The target, a DUF4224 domain-containing protein: MNFTITEAEVIRLTGYSRQQLRRLRQGFAQNKGGKEYVADPVLRQGIDWQRYGRAVLYNDCVIGLLMIRKDGA

The starting binder, a nanobody (VHH): QVQLQESGGGLVQAGGSLRLSCAASGRTSSTAFMGWFRQAPGKEREFVAAILWSDGKTYDADSVKGRFAISRDNAKNTVYLQMNSLKPEDTAVYYCAALGIRKYYGSRVRITYWGQGTQVTVSS

In silico complex, binder last:
């Protein structure tokens, strides 16, 4: 797996925000009004993205995956 | 609305080459990417290649790197996929896709348009 696309480039190409990408990598959980809202990660570490020190790099396939994903922004 | 029409599919021998075309019609100043996906029988649709319309930068799936090349012709609003060194495992229906990004209430909205597909069959 090659991880060569920077997060800034993914944002520029797809229109996703840094926070949206983080949620796609990590999932999230939050509690609003006594109800828990949970989302599982969409992107798989070691396949779609990888961390290199402080940087996150993406595989080219992420461009395709985000092209076909329905609006969730 | 963007309409996409693929052409150039067919039967080819392993080791051969084929060039797919995707003509886009409709206005598309908001179209950021065009690209190709493929779907083999019994498999999920997978990414093949994409090209950024603004600067021509390309992105390729690992499985096709060095064998396939995506390109464009701005004057014809057409994207091409040059497929070289074809293998039987490249057999699939190839779909053209376009990603549009529009501003909506200060947010960005993504809309993906699809062609109907063209069959590529690689015989051994």
């Amino acid at each position: 797996m090659n991880f060569t696309i920077t997060e800034a480039e993914v944002i520029r190409l797809t229109g996703y925000s840094r926070q949206q990408l983080r949620r796609l990598r990590q999932g999230f959980a939050q509690n609003k009004g006594g109800k828990e809202y949970v989302a599982d990660p969409v992107l798989r570490q070691g396949i779609d993205w990888q961390r290199y020190g402080r940087a996150v790099l993406y595989n080219d396939c992420v461009i395709g995956l985000l092209m076909i994903r329905k609006d969730g922004a | 609305q963007v309409q996409l029409q693929e052409s150039g599919g067919g039967l080819v021998q392993a080791g051969g080459s084929l060039r797919l075309s995707c003509a886009a019609s409709g206005r598309t100043s908001s179209t950021a990417f065009m690209g190709w996906f493929r779907q083999a029988p019994g498999k999920e649709r997978e990414f093949v290649a994409a090209i950024l319309w603004s600067d021509g930068k390309t992105y390729d799936a690992d499985s096709v790197k060095g064998r396939f090349a995506i390109s464009r012709d701005n004057a014809k609003n057409t994207v091409y996929l040059q497929m070289n060194s074809l293998k039987p495992e490249d057999t699939a229906v190839y779909y053209c896709a376009a990603l549009g990004i529009r501003k909506y209430y200060g947010s960005r909205v993504r809309i993906t348009y699809w062609g109907q597909g063209t069959q590529v069959t690689v015989s051994s």

The site is mostly helical. Target residues L13, I63, M67 and I68 offer hydrophobic surface, with the charged E9, R12, D60 and D71 around them and a loop at G15 and Y16. The nanobody meets it with its CDR loops and its framework.

Every structure and outcome here is computed, and none is measured. Numbering runs sequentially along each chain, without an antibody scheme. Each round makes substitutions in the template, the best design so far, and is compared with it.

Round 1. Binder G35 in CDR1 has no lasting target contact, while Y59 in CDR2 lies against target I5, L13, D60 and I63 and hydrogen-bonds to E9. What do G35E and Y59L do?

Prediction: Binding is sharply reduced, and the template stays. The variant cannot be placed reliably on the target. Leucine lacks tyrosine's ring and hydroxyl, and glutamate may bring charge too near hydrophobic surface, so either could be responsible.

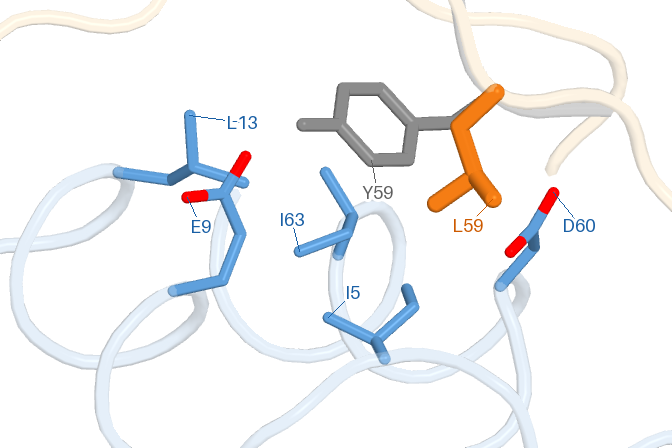
Y59L laid onto the template's pose near target I5, E9, L13, D60 and I63, with the old side chain gray, the new one orange and target residues blue. Dashes in these pictures mark polar contacts in a single prediction; only those that persist from model to model count as bonds in the text.

Round 2. Binder F33 in CDR1 covers target L13, I63 and M67, while K103, Y104 and I111 in CDR3 make no regular contact. How does the combination F33I, K103R, Y104L and I111R fare?

Prediction: It scores above the template and replaces it. I33 touches only M67, and the new CDR3 residues stay off the target. Elsewhere, binder Y59 gains packing with target E9, L99 reaches T14, and R110 hydrogen-bonds to the L66 backbone. A smaller residue at 33 may let its neighbors settle closer, though no substitution can be credited alone.

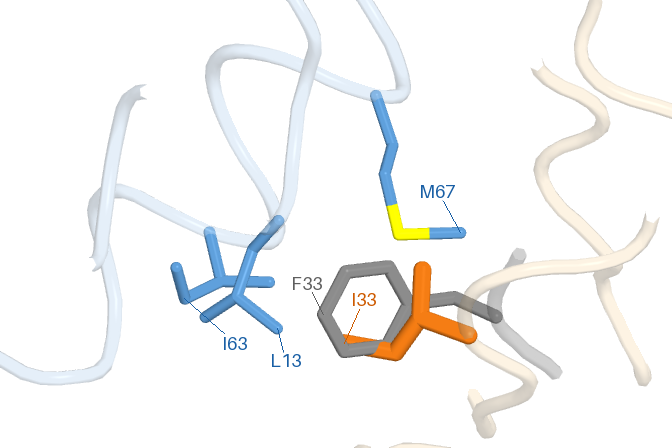
F33I with target L13, I63 and M67.

Round 3. In CDR3, binder S107 has no persistent contact and R108 rests against target G15. What follows from S107R and R108K?

Prediction: Binding is improved, and both substitutions are carried forward. K108 still meets G15, R107 engages nothing consistently, and binder R110 loses hydrogen bonds to the target backbone at T14 and L66. These contacts do not explain the gain.

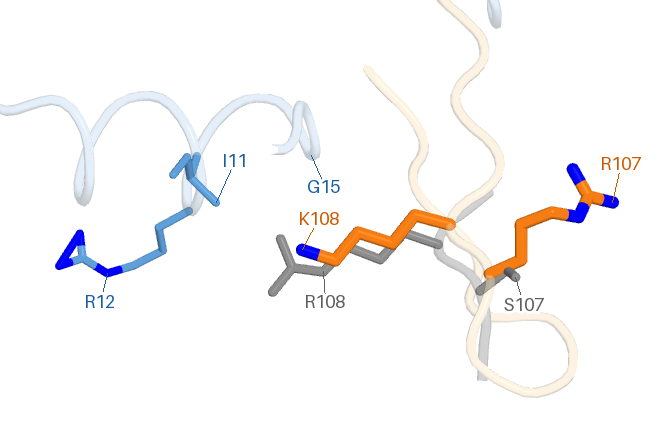
R108K and S107R with target I11, R12 and G15.

Round 4. Binder L99 in CDR3 touches target T14 and M67, and nearby I101 also touches T14. What is the effect of L99I and I101V?

Prediction: The pair is computed to be strongly unfavorable and is dropped. I99 keeps only M67, and V101 falls out of contact. Binder R110 picks up T14, but K108 leaves G15. Branching nearer the backbone at 99 and a shorter chain at 101 probably cost the reach needed to cover T14.

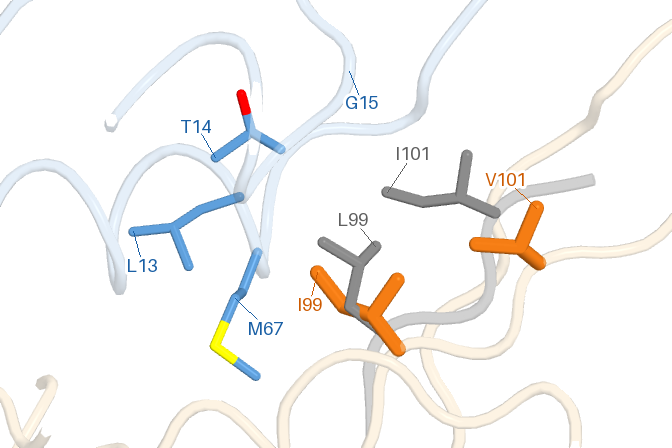
L99I and I101V with target L13, T14, G15 and M67.

Round 5. Binder A98 in CDR3 grazes target M67, beside L99 on T14 and M67. How do A98M and L99P compare with the template?

Prediction: They score far below it and are not kept. M98 finds no stable contact, and P99 holds only M67. Binder I101 loses target T14, F47 loses D60, and the salt bridge from K57 to E9 disappears. Proline's rigid backbone or methionine's bulk may reshape the base of the loop.

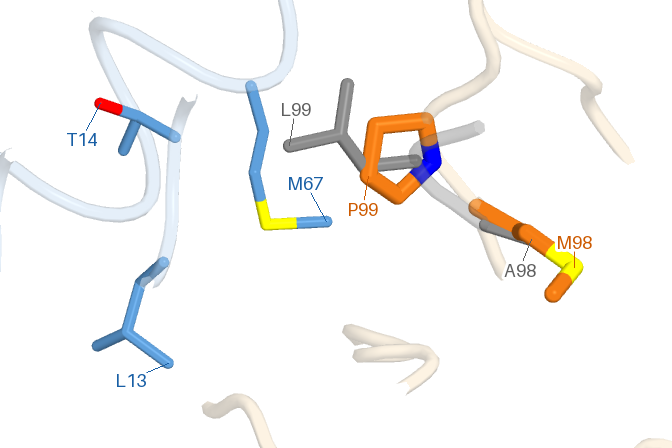
L99P and A98M with target L13, T14 and M67.

Round 6. Binder D55 in CDR2 has no regular partner, and K108 lies against target G15. What happens with D55N and K108R?

Prediction: Binding is reduced, so the template stands. N55 stays unengaged, R108 keeps G15, and binder R110 regains its hydrogen bond to the target's T14 backbone. The contacts give no clear cause. A preference for lysine at 108 would fit round 3, but the lost charge at 55 could also matter.

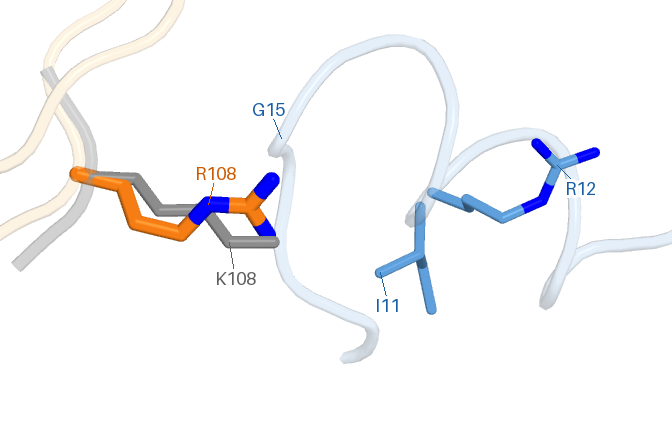
K108R with target I11, R12 and G15.

Round 7. Binder A50 in CDR2 brushes target I63, A97 in CDR3 brushes M67, and Y59 spans I5, E9, L13, D60 and I63. Binder R110 meets target G15, packs and hydrogen-bonds with Y16, and forms a salt bridge with D71. What comes of A50L, Y59L, A97V and R110L?

Prediction: The set is expected to diminish binding greatly and is discarded. No dependable complex emerges. Leucines cannot supply the polar bonds of Y59 and R110, and larger residues at 50 and 97 may crowd the interface.

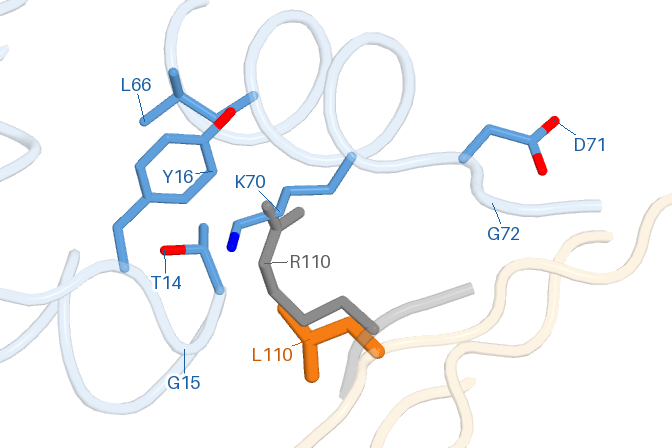
R110L with target T14, G15, Y16, L66, K70, D71 and G72.

Round 8. In the current template, binder I33 and L52, the latter in CDR2, both rest on target L13. What do I33L and L52S change?

Prediction: They are computed to boost binding, and this variant becomes the template. L33 covers L13, I63 and M67, while S52 only skims R12 and L13. Binder S54 now hydrogen-bonds to target R12, D55 forms a salt bridge with it, and R110 bonds to the T14 backbone, although F47 loses D60. Leucine may fit the hydrophobic patch better, and the small serine may let CDR2 approach R12.

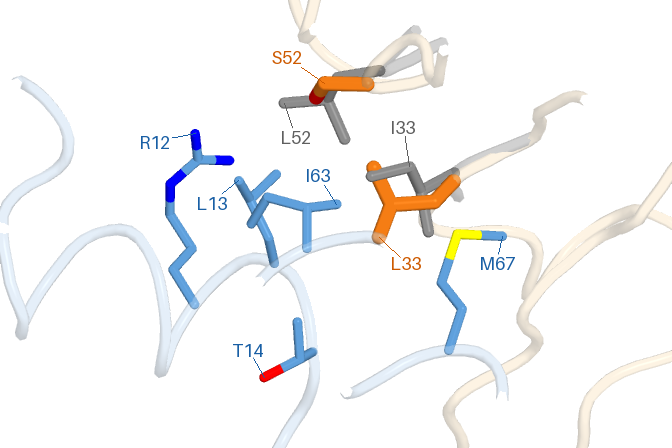
I33L and L52S with target R12, L13, T14, I63 and M67.

Round 9. Binder L33 covers target L13, I63 and M67, G35 and A97 lightly touch M67, and I101 meets T14. Where do L33I, G35T, A97T and I101A leave the design?

Prediction: It scores far below the template, which is retained. I33 keeps only L13, T35 presses against M67, T97 still grazes it, and A101 loses T14. Binder F47 gains target D60 and W114 bonds to D71, but F37 loses M67, and R110 loses Y16 packing and its L66 bond. Thinner hydrophobic coverage is a plausible cause, and the threonines may add crowding.

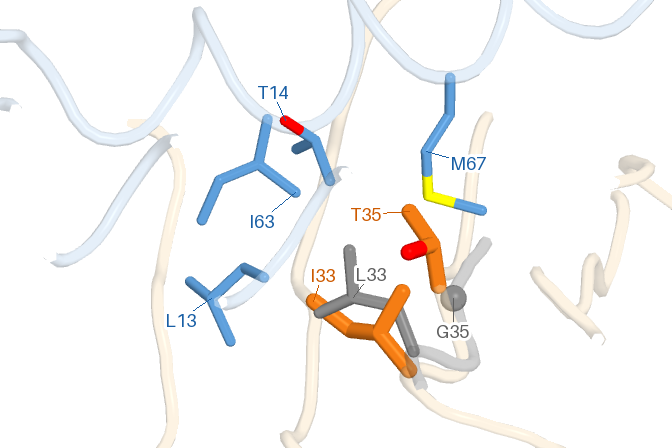
L33I and G35T with target L13, T14, I63 and M67.

Round 10. Binder L33 and Y59 share target L13 and I63, with L33 also on M67 and Y59 on I5, D60 and E9. What results from L33Y and Y59D?

Prediction: Binding is greatly reduced, and neither is adopted. The binder's position becomes uncertain. Aspartate removes the ring and would put negative charge near target E9 and D60, which probably repel it. The part played by Y33 cannot be separated.

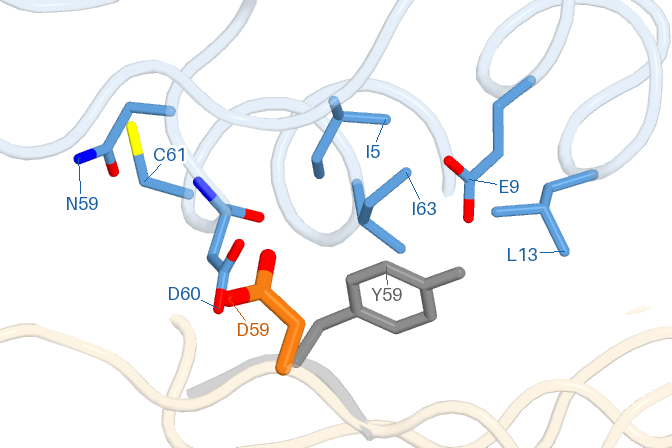
Y59D laid onto the template's pose near target I5, E9, L13, N59, D60, C61 and I63.

Round 11. Binder Y59 has the same partners. R110 now hydrogen-bonds to the target backbone at T14 and L66, lies along G15, Y16 and D71, and pairs with D71's charge. How do Y59L and R110Y perform?

Prediction: Together they are highly unfavorable, leaving the template in place. The modelled complex is too uncertain to read. Tyrosine cannot reproduce arginine's salt bridge, but every earlier variant with Y59L also lacks a reliable pose, so the cost of R110Y is unknown.

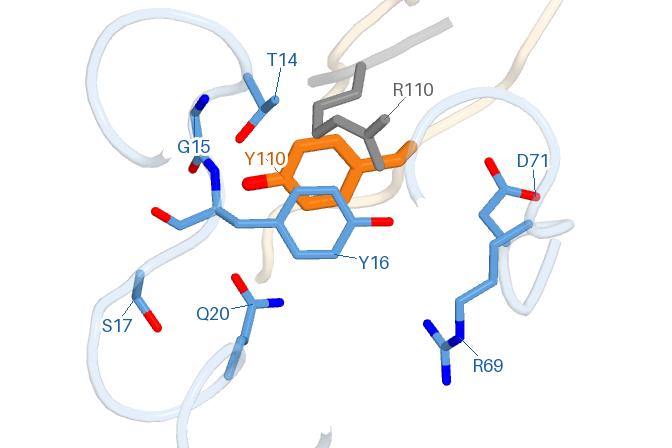
R110Y with target T14, G15, Y16, S17, Q20, R69 and D71.

Round 12. Binder L33 sits on target L13, I63 and M67, next to Y59 with its packing and its bond to E9. What about L33R with Y59L?

Prediction: The variant scores far below the template and is set aside, with no trustworthy binding pose. Burying arginine's charge in a hydrophobic patch is likely costly, though losing Y59 might suffice.

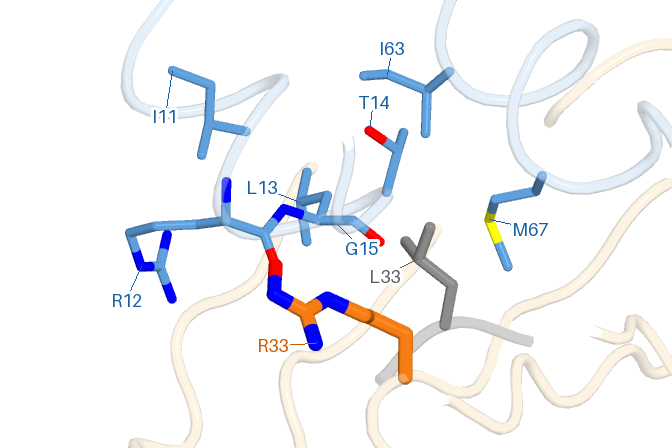
L33R with target I11, R12, L13, T14, G15, I63 and M67.

Round 13. Binder A50 lightly contacts target I63 and M67, and I101 leans on T14. What do A50F and I101E bring?

Prediction: They diminish binding by a wide margin, and the template holds. F50 meets M67 while binder L33 loses it, and E101 leaves T14. Binder R110 trades its backbone bond from target T14 to L13 and loses Y16 packing, while F47 gains D60. The new ring may displace L33, and glutamate seems a poor replacement for nonpolar cover on T14.

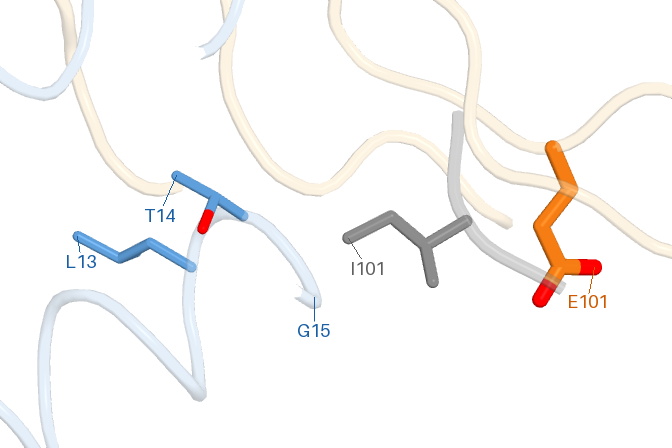
I101E with target L13, T14 and G15.

Round 14. Binder L33 contacts target L13, I63 and M67, and S54 in CDR2 hydrogen-bonds to R12. What is the outcome of L33V and S54N?

Prediction: Binding is essentially unchanged, and the template is kept. V33 retains L13 and M67, while N54 only brushes R12. The I63 contact and the serine's hydrogen bond appear dispensable here, perhaps because binder Y59 and D55 also serve those target residues.

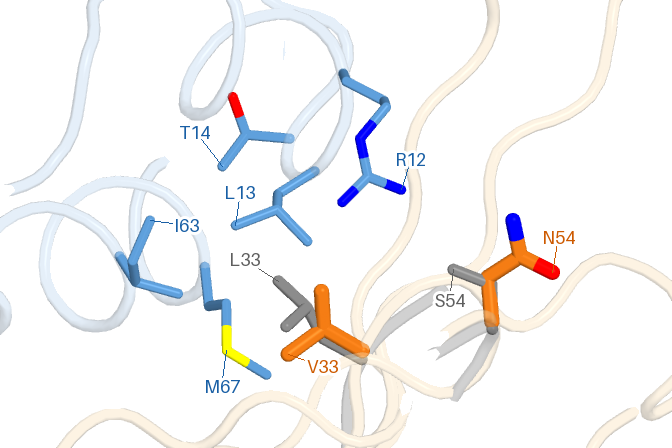
L33V and S54N with target R12, L13, T14, I63 and M67.

Round 15. In CDR1, binder A32 skims target L13 and G35 skims M67. What do A32H and G35A do?

Prediction: The variant scores about level with the template and does not replace it. H32 lightly touches R12 and L13, and A35 sits against M67. Binder F47 gains target D60, and T112 gains packing with M67. There seems to be room for a methyl group at 35, but the added contacts bring no computed advantage.

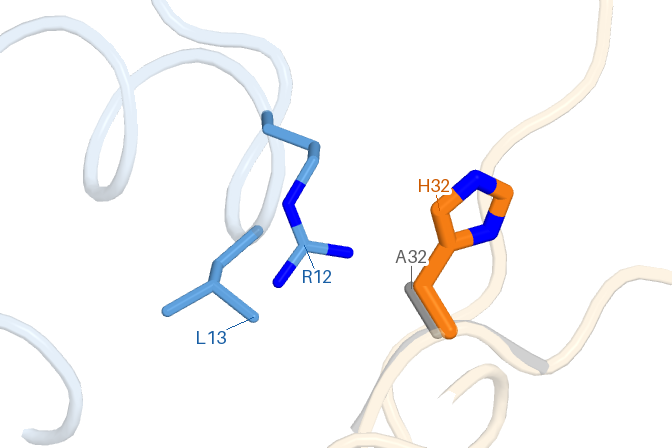
A32H with target R12 and L13.

Round 16. Binder S54 hydrogen-bonds to target R12, and Y59 bonds to E9 while covering I5, L13, D60 and I63. How do S54Q and Y59H fare?

Prediction: Binding is reduced, and the template remains. Q54 loses R12. H59 preserves the packing but hydrogen-bonds to target D60 instead of E9, and binder R110 swaps its T14 backbone bond for one to Y16. Since round 14 tolerates losing the S54 bond, histidine is the likelier cause. Its ring may explain why the setback is milder than in variants with leucine or aspartate at 59.

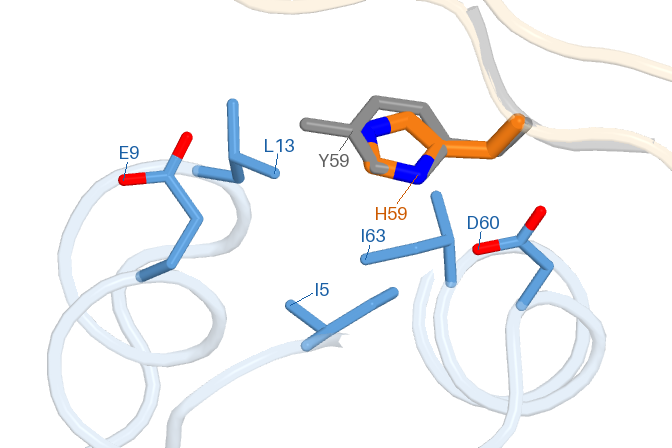
Y59H with target I5, E9, L13, D60 and I63.

The best design overall comes from round 8 and carries F33L, L52S, K103R, Y104L, S107R, R108K and I111R. Its predicted binding is greatly improved over the start, and its interface is modelled with confidence.

Its sequence: QVQLQESGGGLVQAGGSLRLSCAASGRTSSTALMGWFRQAPGKEREFVAAISWSDGKTYDADSVKGRFAISRDNAKNTVYLQMNSLKPEDTAVYYCAALGIRRLYGRKVRRTYWGQGTQVTVSS

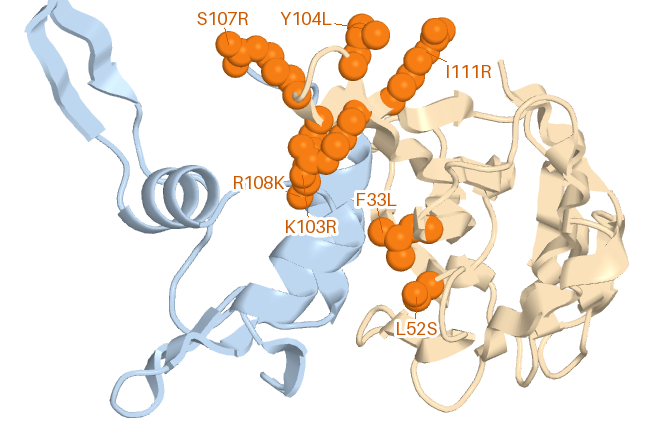
The whole final complex, with the target pale blue, the binder pale orange and side chains that differ from the start as orange spheres.

The predictions favor hydrophobic cover over target L13, I63, M67 and T14. At binder position 33, an aliphatic residue suits, with leucine in the best design and valine tolerated. Binder L99 and I101 supply the reach to T14. Framework F37, F47 and W114 cover target C61, G64, M67 and I68, although they are never varied. Tyrosine is favored at binder 59, where it combines broad packing with a bond to target E9. Every variant replacing it scores lower, though always alongside other substitutions.

Around this center, the models favor complementary charges: binder D55 with target R12, K57 with E9, K65 with D60, and R110 with D71. A small residue at binder 52 may open the way to R12, and lysine at 108 is a tentative preference.

The predictions argue against losing the ring at binder 59, shortening 101, or putting isoleucine or proline at 99. With less certainty, they also discourage replacing R110, adding bulk at 50, 97 or 98, going beyond alanine at 35, and placing charge at 33 or 101.